The target was a DUF3221 domain-containing protein from Bacillus.

Target sequence: MLLSGCGYKEGDTFIVKENITGGKSIEAYQEAVEEANKDGTLDVGGDIQSVFKGDKVMFLEENKDKGFVLVQYLDGAYEDEQVWIPEEVFKYAVEK

Starting antibody Fv, with the heavy chain (HC) and light chain (LC) each numbered sequentially: VH: QVQLVQSGAEMKKPGSSVKVSCKASGGNFSLHATDWVRQAPGQGLEWMGGILPISGNTKYAEKFQGRLTITADRATNTAYMELSSLRFEDTAIYYCARDNHLGVIIDVFDYWGQGTLVTVSS VL: DIVMTQSPLSLPVTPGEPASISCRSNQSSLKSDGNYDLNWYLQRPGQSPQVLIYFLSRRFPGVPDRFSGSGSGTDFTLKISRVEAEDVGVYYCMQALKRSVTFGPGTKVDIK

The predicted pose of the binder on its target:
């Protein structure tokens, strides 16, 4: 298993310390946030999911060109689902 | 721990403007939206608008469009609201509040400032 | 425009007894995941508001489990299973839909 450019490796687990959101795809996330910036509050659901404080997640991979990380829920209502989260947001929101 | 500290009470005349500050500490000011909510004496809560500092994106309640400006200074972790053309009915306690999601606007307000009384009188 | 109502507007309570506060909206706030962006805040006398419940039923960390939120469609409820003296204050529901953030008028909870 190789380290990613962000210093995480596949299988690293984290506890979320701040509420964040992720998308089922990077494109879905970017589109939803762009619309929310025009039309108001981000609509959670469908392709957009909350990752709540206290959730446990596993790092899977990084898209370095777009600045996103892919994680998998390890517990909670969305256990085993995967979402893309902006790296800047993820690194601030989690702890090992 | 997260703390929001607001500027002190203001006495203003009708037709003037007021600028209220909200300094954040603990947590990430740039990644959390800061919203403004007011409460007139004996009345309920009224949302005014907010800003996400990292993007500079703002939104305003329609009622305040044209006379409310919300800004953020990321260097000092401080959000501001400025309300112009003040009227007697603008007398209220003005609160800042932090959105509890990082990097997006969800409108769940987890931490609140202590409030700033603005009194508009002749 | 979203209009939020609350019932009752004044709720005298006896410590140790349950209490229930209703909140109604003129528009459904159902999200695509089947949940609601419906929040409850408590403002104790002389204090700033504090969040109790968000996303309909999710308790904010540190909020006692005697508080619970539920509802569907346009009708929402905050329940306190056993009222305590510290629970006095004004309870506001709040709904965010697109560019509109609206608080209910508040329910004042007082000890009888």
């Amino acid at each position: 298993m190789l380290l990613s450019g962000c210093g995480y490796k596949e299988g690293d687990t984290f506890i979320v310390k701040e509420n964040i959101t992720g998308g089922k795809s990077i494109e879905a996330y970017q589109e939803a946030v762009e619309e929310a910036n025009k039309d108001g509050t981000l609509d959670v659901g469908g392709d957009i999911q909350s990752v709540f404080k206290g959730d446990k997640v596993m790092f899977l991979e990084e898209n370095k060109d777009k600045g996103f990380v892919l994680v998998q829920y390890l517990d909670g209502a969305y256990e085993d689902e995967q979402v893309w989260i902006p790296e800047e947001v993820f690194k601030y929101a989690v702890e090992k | 721990q997260v703390q929001l500290v607001q500027s002190g009470a203001e006495m203003k005349k009708p037709g003037s403007s007021v600028k209220v500050s909200c300094k954040a500490s603990g947590g990430n000011f740039s990644l959390h939206a800061t919203d403004w909510v007011r409460q007139a004496p004996g009345q309920g809560l009224e949302w005014m608008g907010g800003i996400l500092p990292i993007s500079g994106n703002t939104k305003y309640a329609e009622k305040f469009q044209g006379r409310l400006t919300i800004t953020a200074d990321r260097a000092t972790n401080t959000a501001y609201m400025e309300l112009s053309s003040l009227r007697f009915e603008d007398t209220a306690i003005y609160y800042c509040a932090r959105d509890n999601h990082l990097g997006v606007i969800i409108d769940v307000f987890d931490y609140w400032g202590q409030g700033t009384l603005v009194t508009v009188s002749s | 425009d979203i209009v939020m109502t609350q019932s009752p507007l004044s709720l005298p309570v006896t410590p140790g007894e349950p209490a229930s506060i209703s909140c109604r909206s003129n528009q459904s706030s159902l999200k695509s995941d089947g949940n609601y962006d419906l929040n409850w805040y408590l403002q104790r006398p002389g204090q700033s508001p504090q969040v109790l419940i968000y996303f309909l039923s999710r308790r904010f960390p540190g909020v006692p489990d005697r508080f619970s939120g539920s509802g569907s469609g346009t009708d929402f409820t905050l329940k306190i299973s056993r009222v305590e003296a510290e629970d006095v204050g004004v309870y506001y529901c709040m709904q965010a839909l697109k560019r509109s953030v609206t608080f209910g008028p508040g329910t004042k909870v007082d000890i009888k």

All structures were computed, and every change in binding reflects a model's assessment of the predicted interface rather than a measurement.

## Candidate 1

Predicted binding was examined for HC N57Y+K59S, and the result was a large loss relative to the template (the best design so far, initially the starting Fv). In CDR-H2, N57 had hydrogen-bonded to target N37, and K59 to target T41. The variant could not be placed reliably on the target, so its contacts were unknown and neither substitution could be singled out.

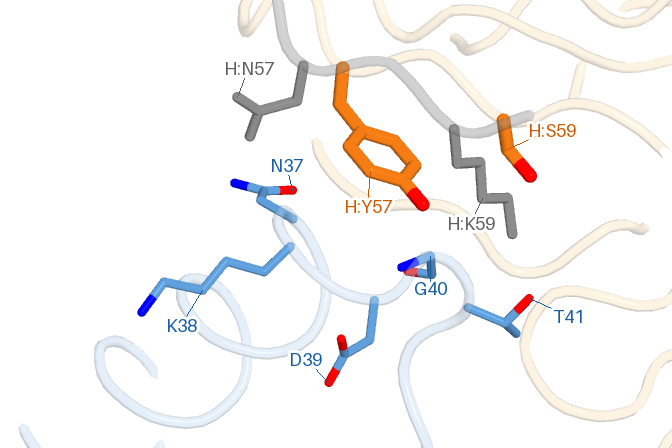
HC N57Y+K59S near target N37 to T41, with old side chains in gray, new ones in orange and target residues in blue. In every panel, a dashed line is a polar contact in that particular model; the description keeps to bonds found in a majority of the models.

## Candidate 2

By the model's reckoning, HC N28D+D107G with LC A96K was a much weaker binder than the template. HC N28 (CDR-H1) had rested against target Y92, HC D107 (CDR-H3) had hydrogen-bonded to target T41, and LC A96 (CDR-L3) had made no consistent contact. No dependable complex emerged. Glycine may have removed a useful bond and loosened CDR-H3, but the two other charge changes could also have contributed.

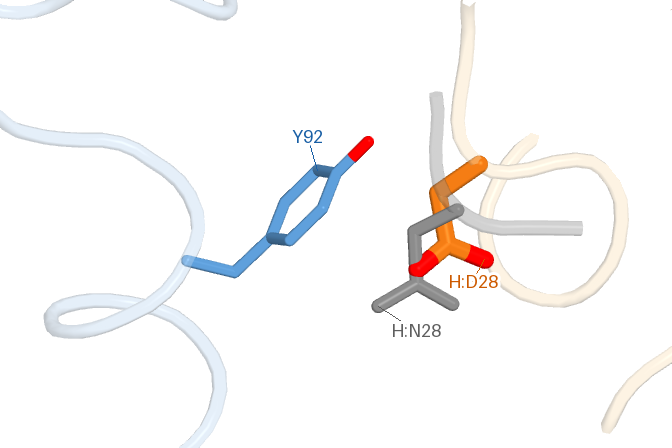
HC N28D beside target Y92.

## Candidate 3

When introduced into the template, HC H101D with LC R99K impaired predicted binding. HC H101 (CDR-H3) had lain against target N19 and I20 and hydrogen-bonded to target S50; aspartate exchanged these contacts for a hydrogen bond to target T21. In CDR-L3, K99 formed a salt bridge with target D39, which R99 had only contacted, while HC N57 lost its bond to target N37. A carboxylate plausibly suited the nonpolar target I20 poorly, although its effect was not isolated.

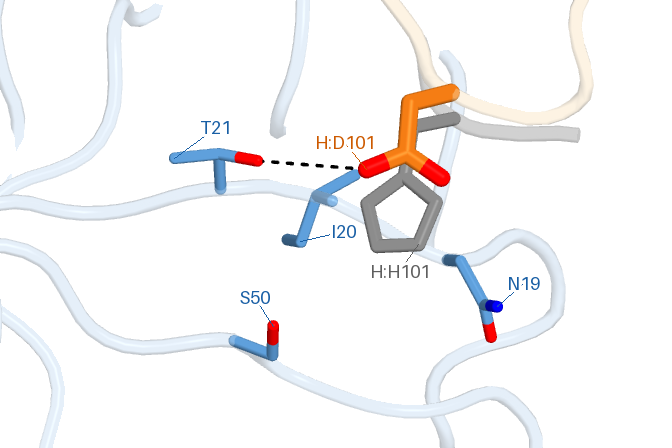
HC H101D with target N19, I20, T21 and S50.

## Candidate 4

For HC N100I+G103F versus the template, the predicted advantage lay heavily with the template. Both positions were in CDR-H3, where N100 had contacted target N19 and G103 had no stable partner. The model found no convincing arrangement for the variant. Replacing glycine with a bulky ring can crowd or reshape a loop, but this pair alone could not show which substitution was responsible.

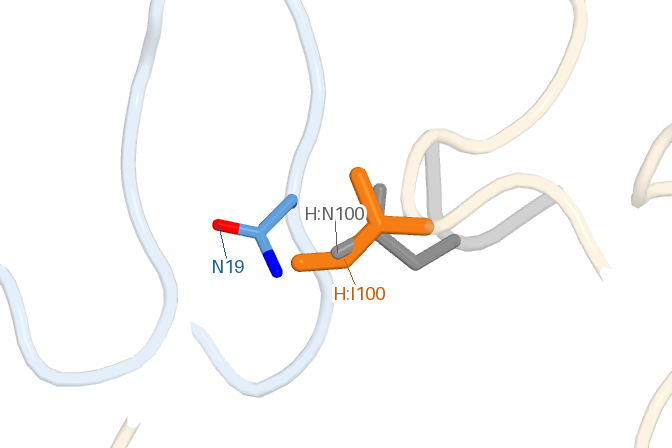
HC N100I beside target N19.

## Candidate 5

The computed result for HC H32G was a large loss of binding relative to the template. H32 (CDR-H1) had only grazed target E18, yet without its side chain the complex could not be modelled with confidence. So slight a contact did not explain the outcome; the histidine may have supported the neighbouring binder loops.

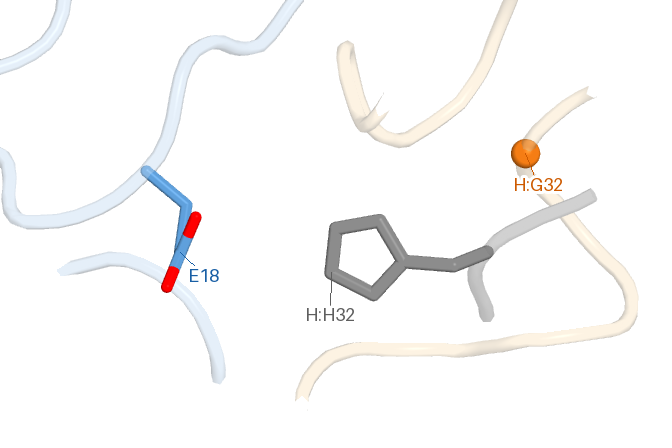
HC H32G beside target E18.

## Candidate 6

The model rated HC I105L a weaker binder than the template. This CDR-H3 position kept its backbone hydrogen bond with target L42, but the side chain shifted from target T41 to G40. Hydrogen bonds from HC H101 to target S50 and from HC D107 to target T41 disappeared, and HC D110 came close to the like-charged target E18. Despite new LC contacts, the result suggested that the β-branched shape of isoleucine seated the loop better.

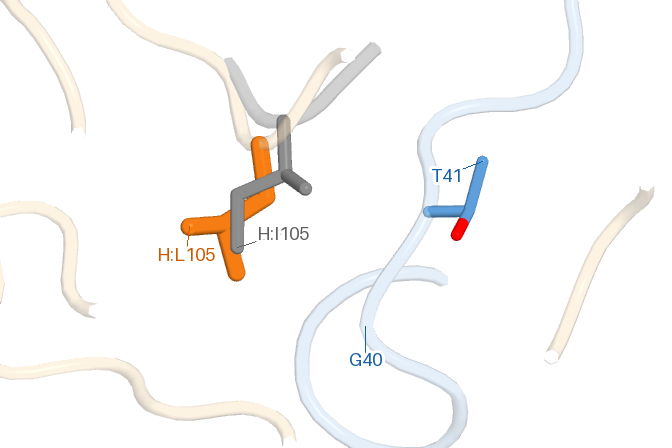
HC I105L with target G40 and T41.

## Candidate 7

Introducing LC D33F+F55V+R99K reduced predicted binding. In CDR-L1, D33 had adjoined target G45, whereas F33 lay against target K24. LC V55 (CDR-L2) and K99 retained the contacts with target F52 and D39, respectively. LC N35 and R58 gained polar partners, but the framework residue LC Y54 lost its hydrogen bond to target N19. The light chain appeared to have shifted, with no single substitution identifiable as the cause.

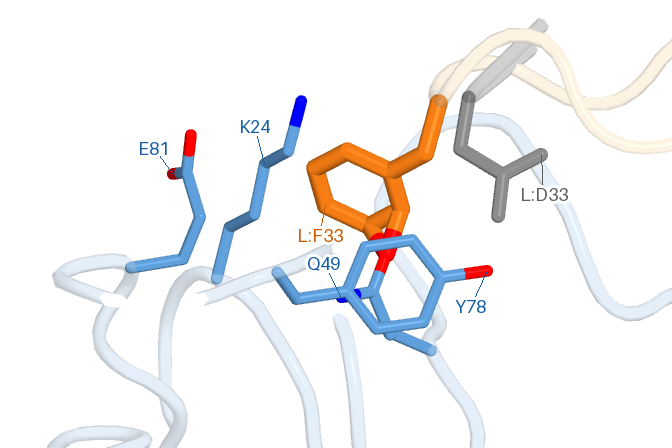
LC D33F with target K24, Q49, Y78 and E81, with the old binder superimposed on the new pose.

## Candidate 8

Between HC N57E and the template, predicted binding favored the template. Glutamate still touched target N37 but no longer hydrogen-bonded to it. HC H32 gained a bond to target E18, while the salt bridge between LC K31 and target D43 was lost. Added negative charge may have been unfavorable so near the acidic target loop running from D39 to D47.

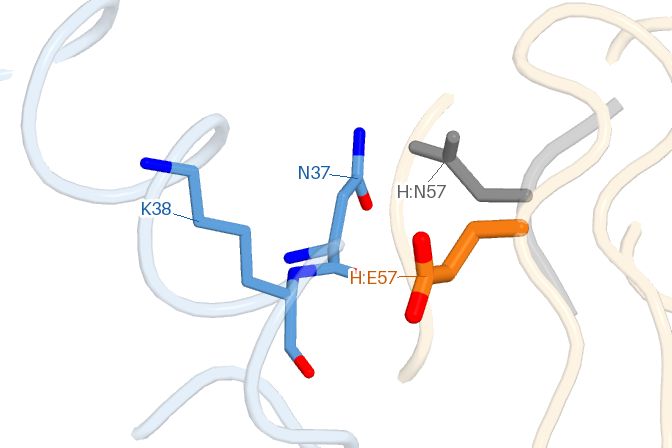
HC N57E with target N37 and K38.

## Candidate 9

Modelled binding of LC D33K showed a large gain over the template. Aspartate had merely contacted target G45. Lysine lay along target D43, G45 and I48, made a backbone hydrogen bond with target D43 and formed a salt bridge with target D47. Nearby, LC S32 and N35 gained hydrogen bonds to target D43 and V44, although LC Y54 lost its bond to target N19.

The charge reversal probably replaced repulsion from this acidic loop with attraction, while the long aliphatic stem added packing. This candidate became the template.

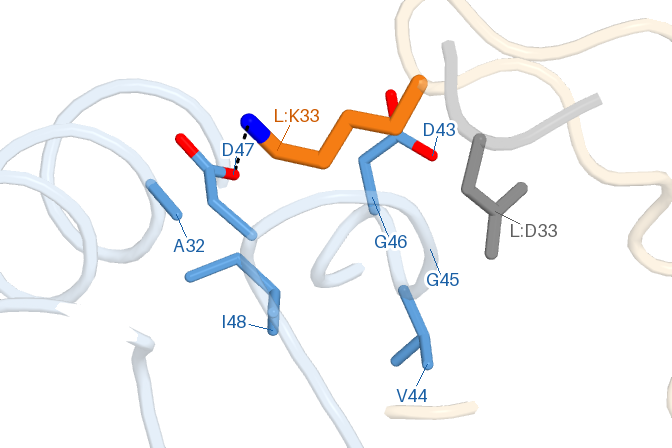
LC D33K with target A32 and D43 to I48, with the old binder superimposed on the new pose.

## Candidate 10

According to the model, HC I106L with LC R58K bound much more weakly than the template. HC L106 (CDR-H3) still met target L42, and LC K58 (CDR-L2) still met target F52, but LC F55 lost contact with that ring. These modest changes did not fully explain so large a loss. Either substitution, though conservative, may have disturbed a close hydrophobic fit.

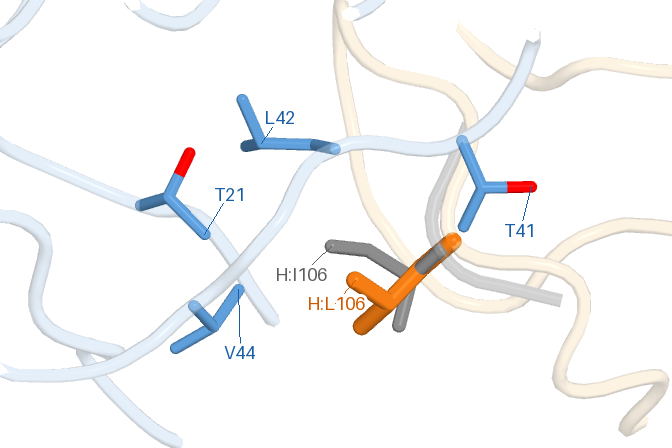
HC I106L with target T21, T41, L42 and V44.

## Candidate 11

In the template, LC K33N+R99K weakened predicted binding. LC N33 contacted target G45 and hydrogen-bonded to the backbone of target V44, but lacked the salt bridge to target D47 and the packing against target D43 and I48. LC K99 stayed beside target D39 without the backbone bond that R99 had made. A short, neutral amide seemed a poor replacement for lysine at LC 33, although both substitutions may have contributed.

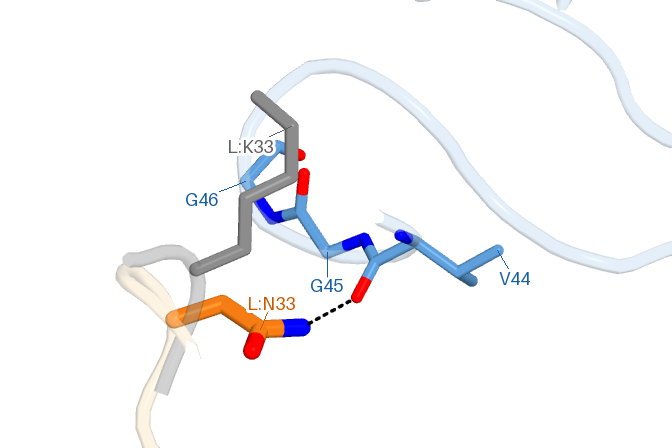
LC K33N with target V44, G45 and G46, with the old binder superimposed on the new pose.

## Candidate 12

Comparing HC H32Y plus LC K33D+R99G with the template, the model gave the template a large advantage. HC Y32 preserved the hydrogen bond to target E18, but the salt bridge from HC R98 to that residue was lost. LC D33 retained only target G45, LC G99 scarcely reached target D39 and T41, and LC K31 and S32 released target D43. Reversing the favorable substitution of candidate 9 probably explained much of the loss.

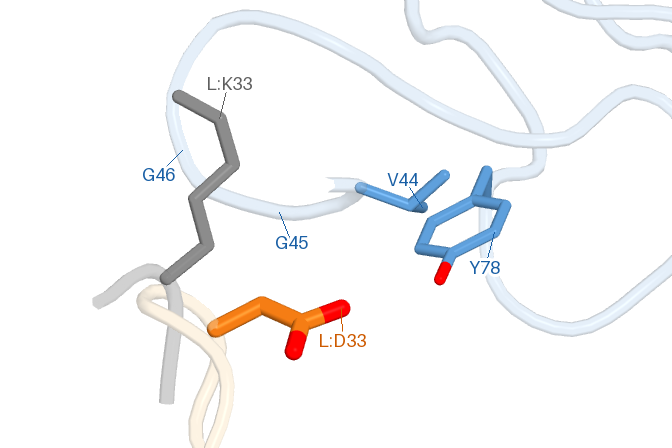
LC K33D with target V44, G45, G46 and Y78, with the old binder superimposed on the new pose.

## Candidate 13

For HC N100I+H101T, the predicted outcome was a gain in binding over the template. HC I100 packed against target N19 in place of a backbone hydrogen bond. HC T101 maintained contact with target N19 and I20 without the bond to target S50, and LC Y54 regained its hydrogen bond to target N19.

Packing here may have mattered more than the surrendered bonds, although credit could not be divided. The tolerance of N100I also pointed to G103F as the likelier problem in candidate 4. Both substitutions were carried forward.

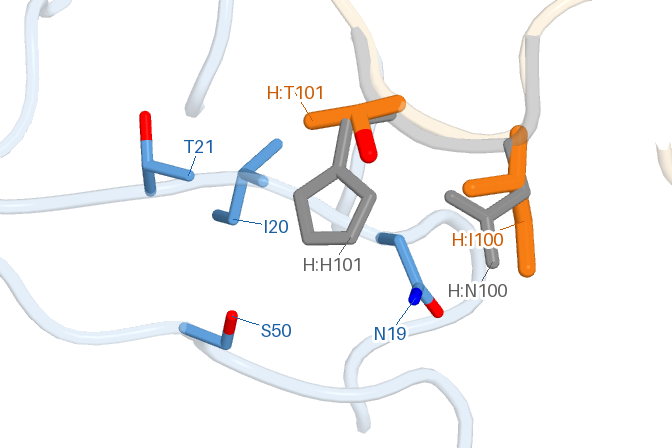
HC N100I+H101T with target N19, I20, T21 and S50.

## Candidate 14

By the model's estimate, HC V104I with LC R58M was a far weaker binder than the template. HC V104 (CDR-H3) had rested on target L42, and LC R58 on target F52; the variant yielded no trustworthy complex. Isoleucine may have overfilled a tight site, or methionine may have lacked a useful interaction between the arginine's guanidinium group and the ring.

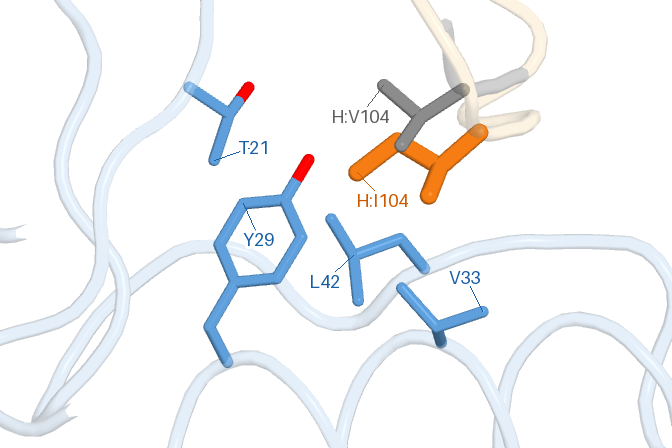
HC V104I with target T21, Y29, V33 and L42.

## Candidate 15

On its own, HC I100Y greatly impaired predicted binding. Tyrosine kept contact with target N19, added a backbone hydrogen bond there, reached target F52 and hydrogen-bonded to target S50. However, HC L102 lost target A93, HC I105 lost target T41, and LC S32 lost a backbone bond to target D43. The large ring apparently gained local contacts by displacing neighbours that asparagine and isoleucine had left in place.

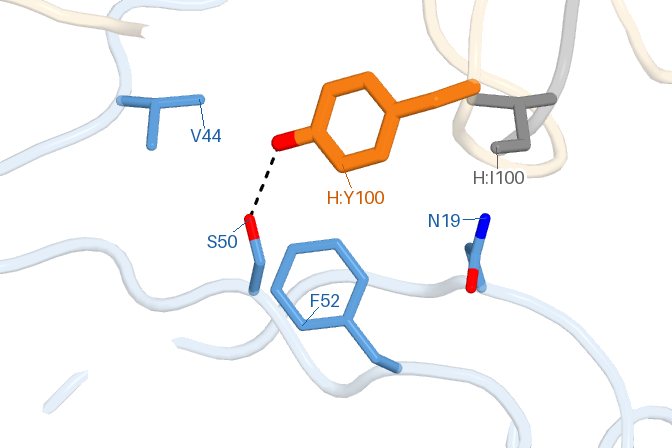
HC I100Y with target N19, V44, S50 and F52.

## Candidate 16

For HC N57T+T101F with LC F60Q against the template, the predicted advantage went to the variant. HC F101 extended the packing from target N19 and I20 to T21 and S50. HC T57 gave up the hydrogen bond to target N37 and only brushed it, while LC 60 (CDR-L2) made no consistent contact before or after. LC R99 lost a bond to the backbone of target K38.

Broader coverage by the aromatic ring was the most plausible source of the gain, but it was not tested alone. All three substitutions entered the template.

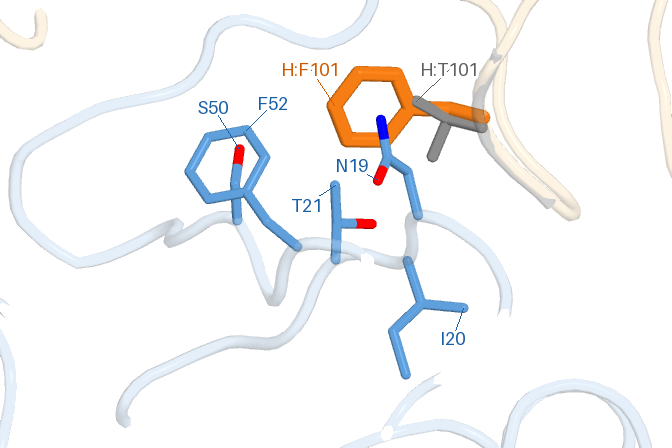
HC T101F with target N19, I20, T21, S50 and F52.

## Candidate 17

Predicted binding of LC R99K was about equal to that of the template. Lysine preserved the packing and backbone hydrogen bond with target D39 and added a bond to the backbone of target K38. Salt bridges from LC 99 to target D39 and from LC K33 to target D47 were lost. This near-neutral exchange suggested that the losses in candidates 3, 7 and 11 arose mainly from the accompanying substitutions. The template was retained.

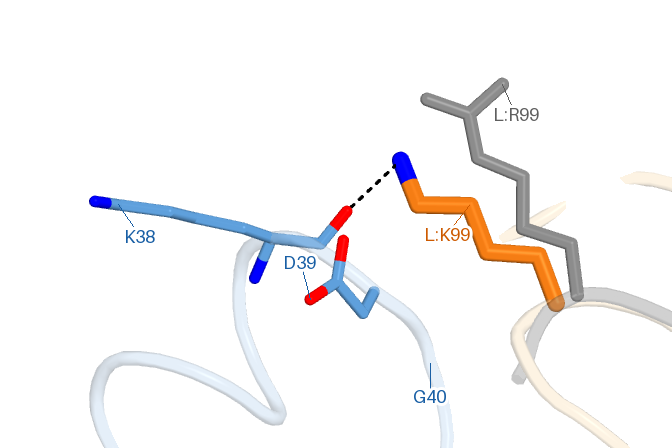
LC R99K with target K38, D39 and G40.

## Final design and interface requirements

The best design was candidate 16, which differed from the start by HC N57T+N100I+H101F and LC D33K+F60Q. Its interface was modelled with confidence, and its predicted binding was far better than that of the starting Fv.

Final sequence: VH: QVQLVQSGAEMKKPGSSVKVSCKASGGNFSLHATDWVRQAPGQGLEWMGGILPISGTTKYAEKFQGRLTITADRATNTAYMELSSLRFEDTAIYYCARDIFLGVIIDVFDYWGQGTLVTVSS VL: DIVMTQSPLSLPVTPGEPASISCRSNQSSLKSKGNYDLNWYLQRPGQSPQVLIYFLSRRQPGVPDRFSGSGSGTDFTLKISRVEAEDVGVYYCMQALKRSVTFGPGTKVDIK

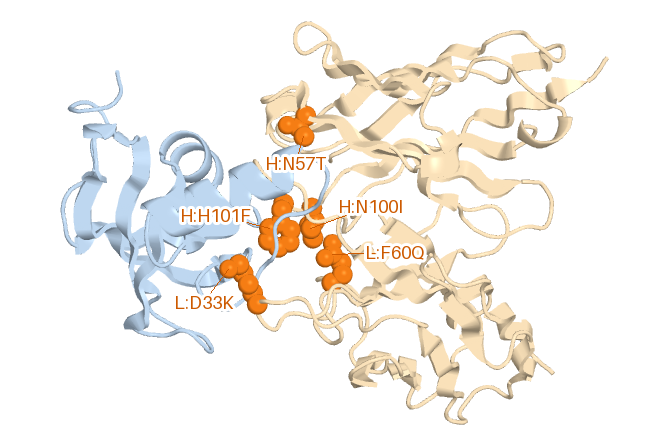
The final complex, with the target in pale blue, the binder in pale orange and side chains that differ from the start as orange spheres.

The predictions favored positive charge facing the acidic target loop from D39 to D47. The clearest case was lysine at LC 33, reaching target D47 and I48, with LC K31 and S32 engaging target D43. Either arginine or lysine suited LC 99 beside target D39. Outside that loop, HC R98 paired with target E18.

They also favored a closely fitted, largely hydrophobic CDR-H3. The best design had isoleucine at HC 100 against target N19, and phenylalanine at HC 101 across target N19 to T21 and S50. HC L102 bridged target I20 and the helix bearing V89, Y92 and A93, while the β-branched HC V104, I105 and I106 gripped target T41 and L42. Backbone hydrogen bonds from HC L102 and I105 anchored the loop, and LC Y54, F55 and R58 surrounded target F52.

Among single substitutions, the predictions disfavored acidic residues at LC 33 and HC 57, tyrosine at HC 100, glycine at HC 32 and leucine at HC 105. Aspartate at HC 101 and changes at HC 103, 104, 106 and 107 or LC 55 and 58 also fared poorly, though only in combinations. Additional contacts were no guarantee of better predicted binding when they came at the expense of the existing fit.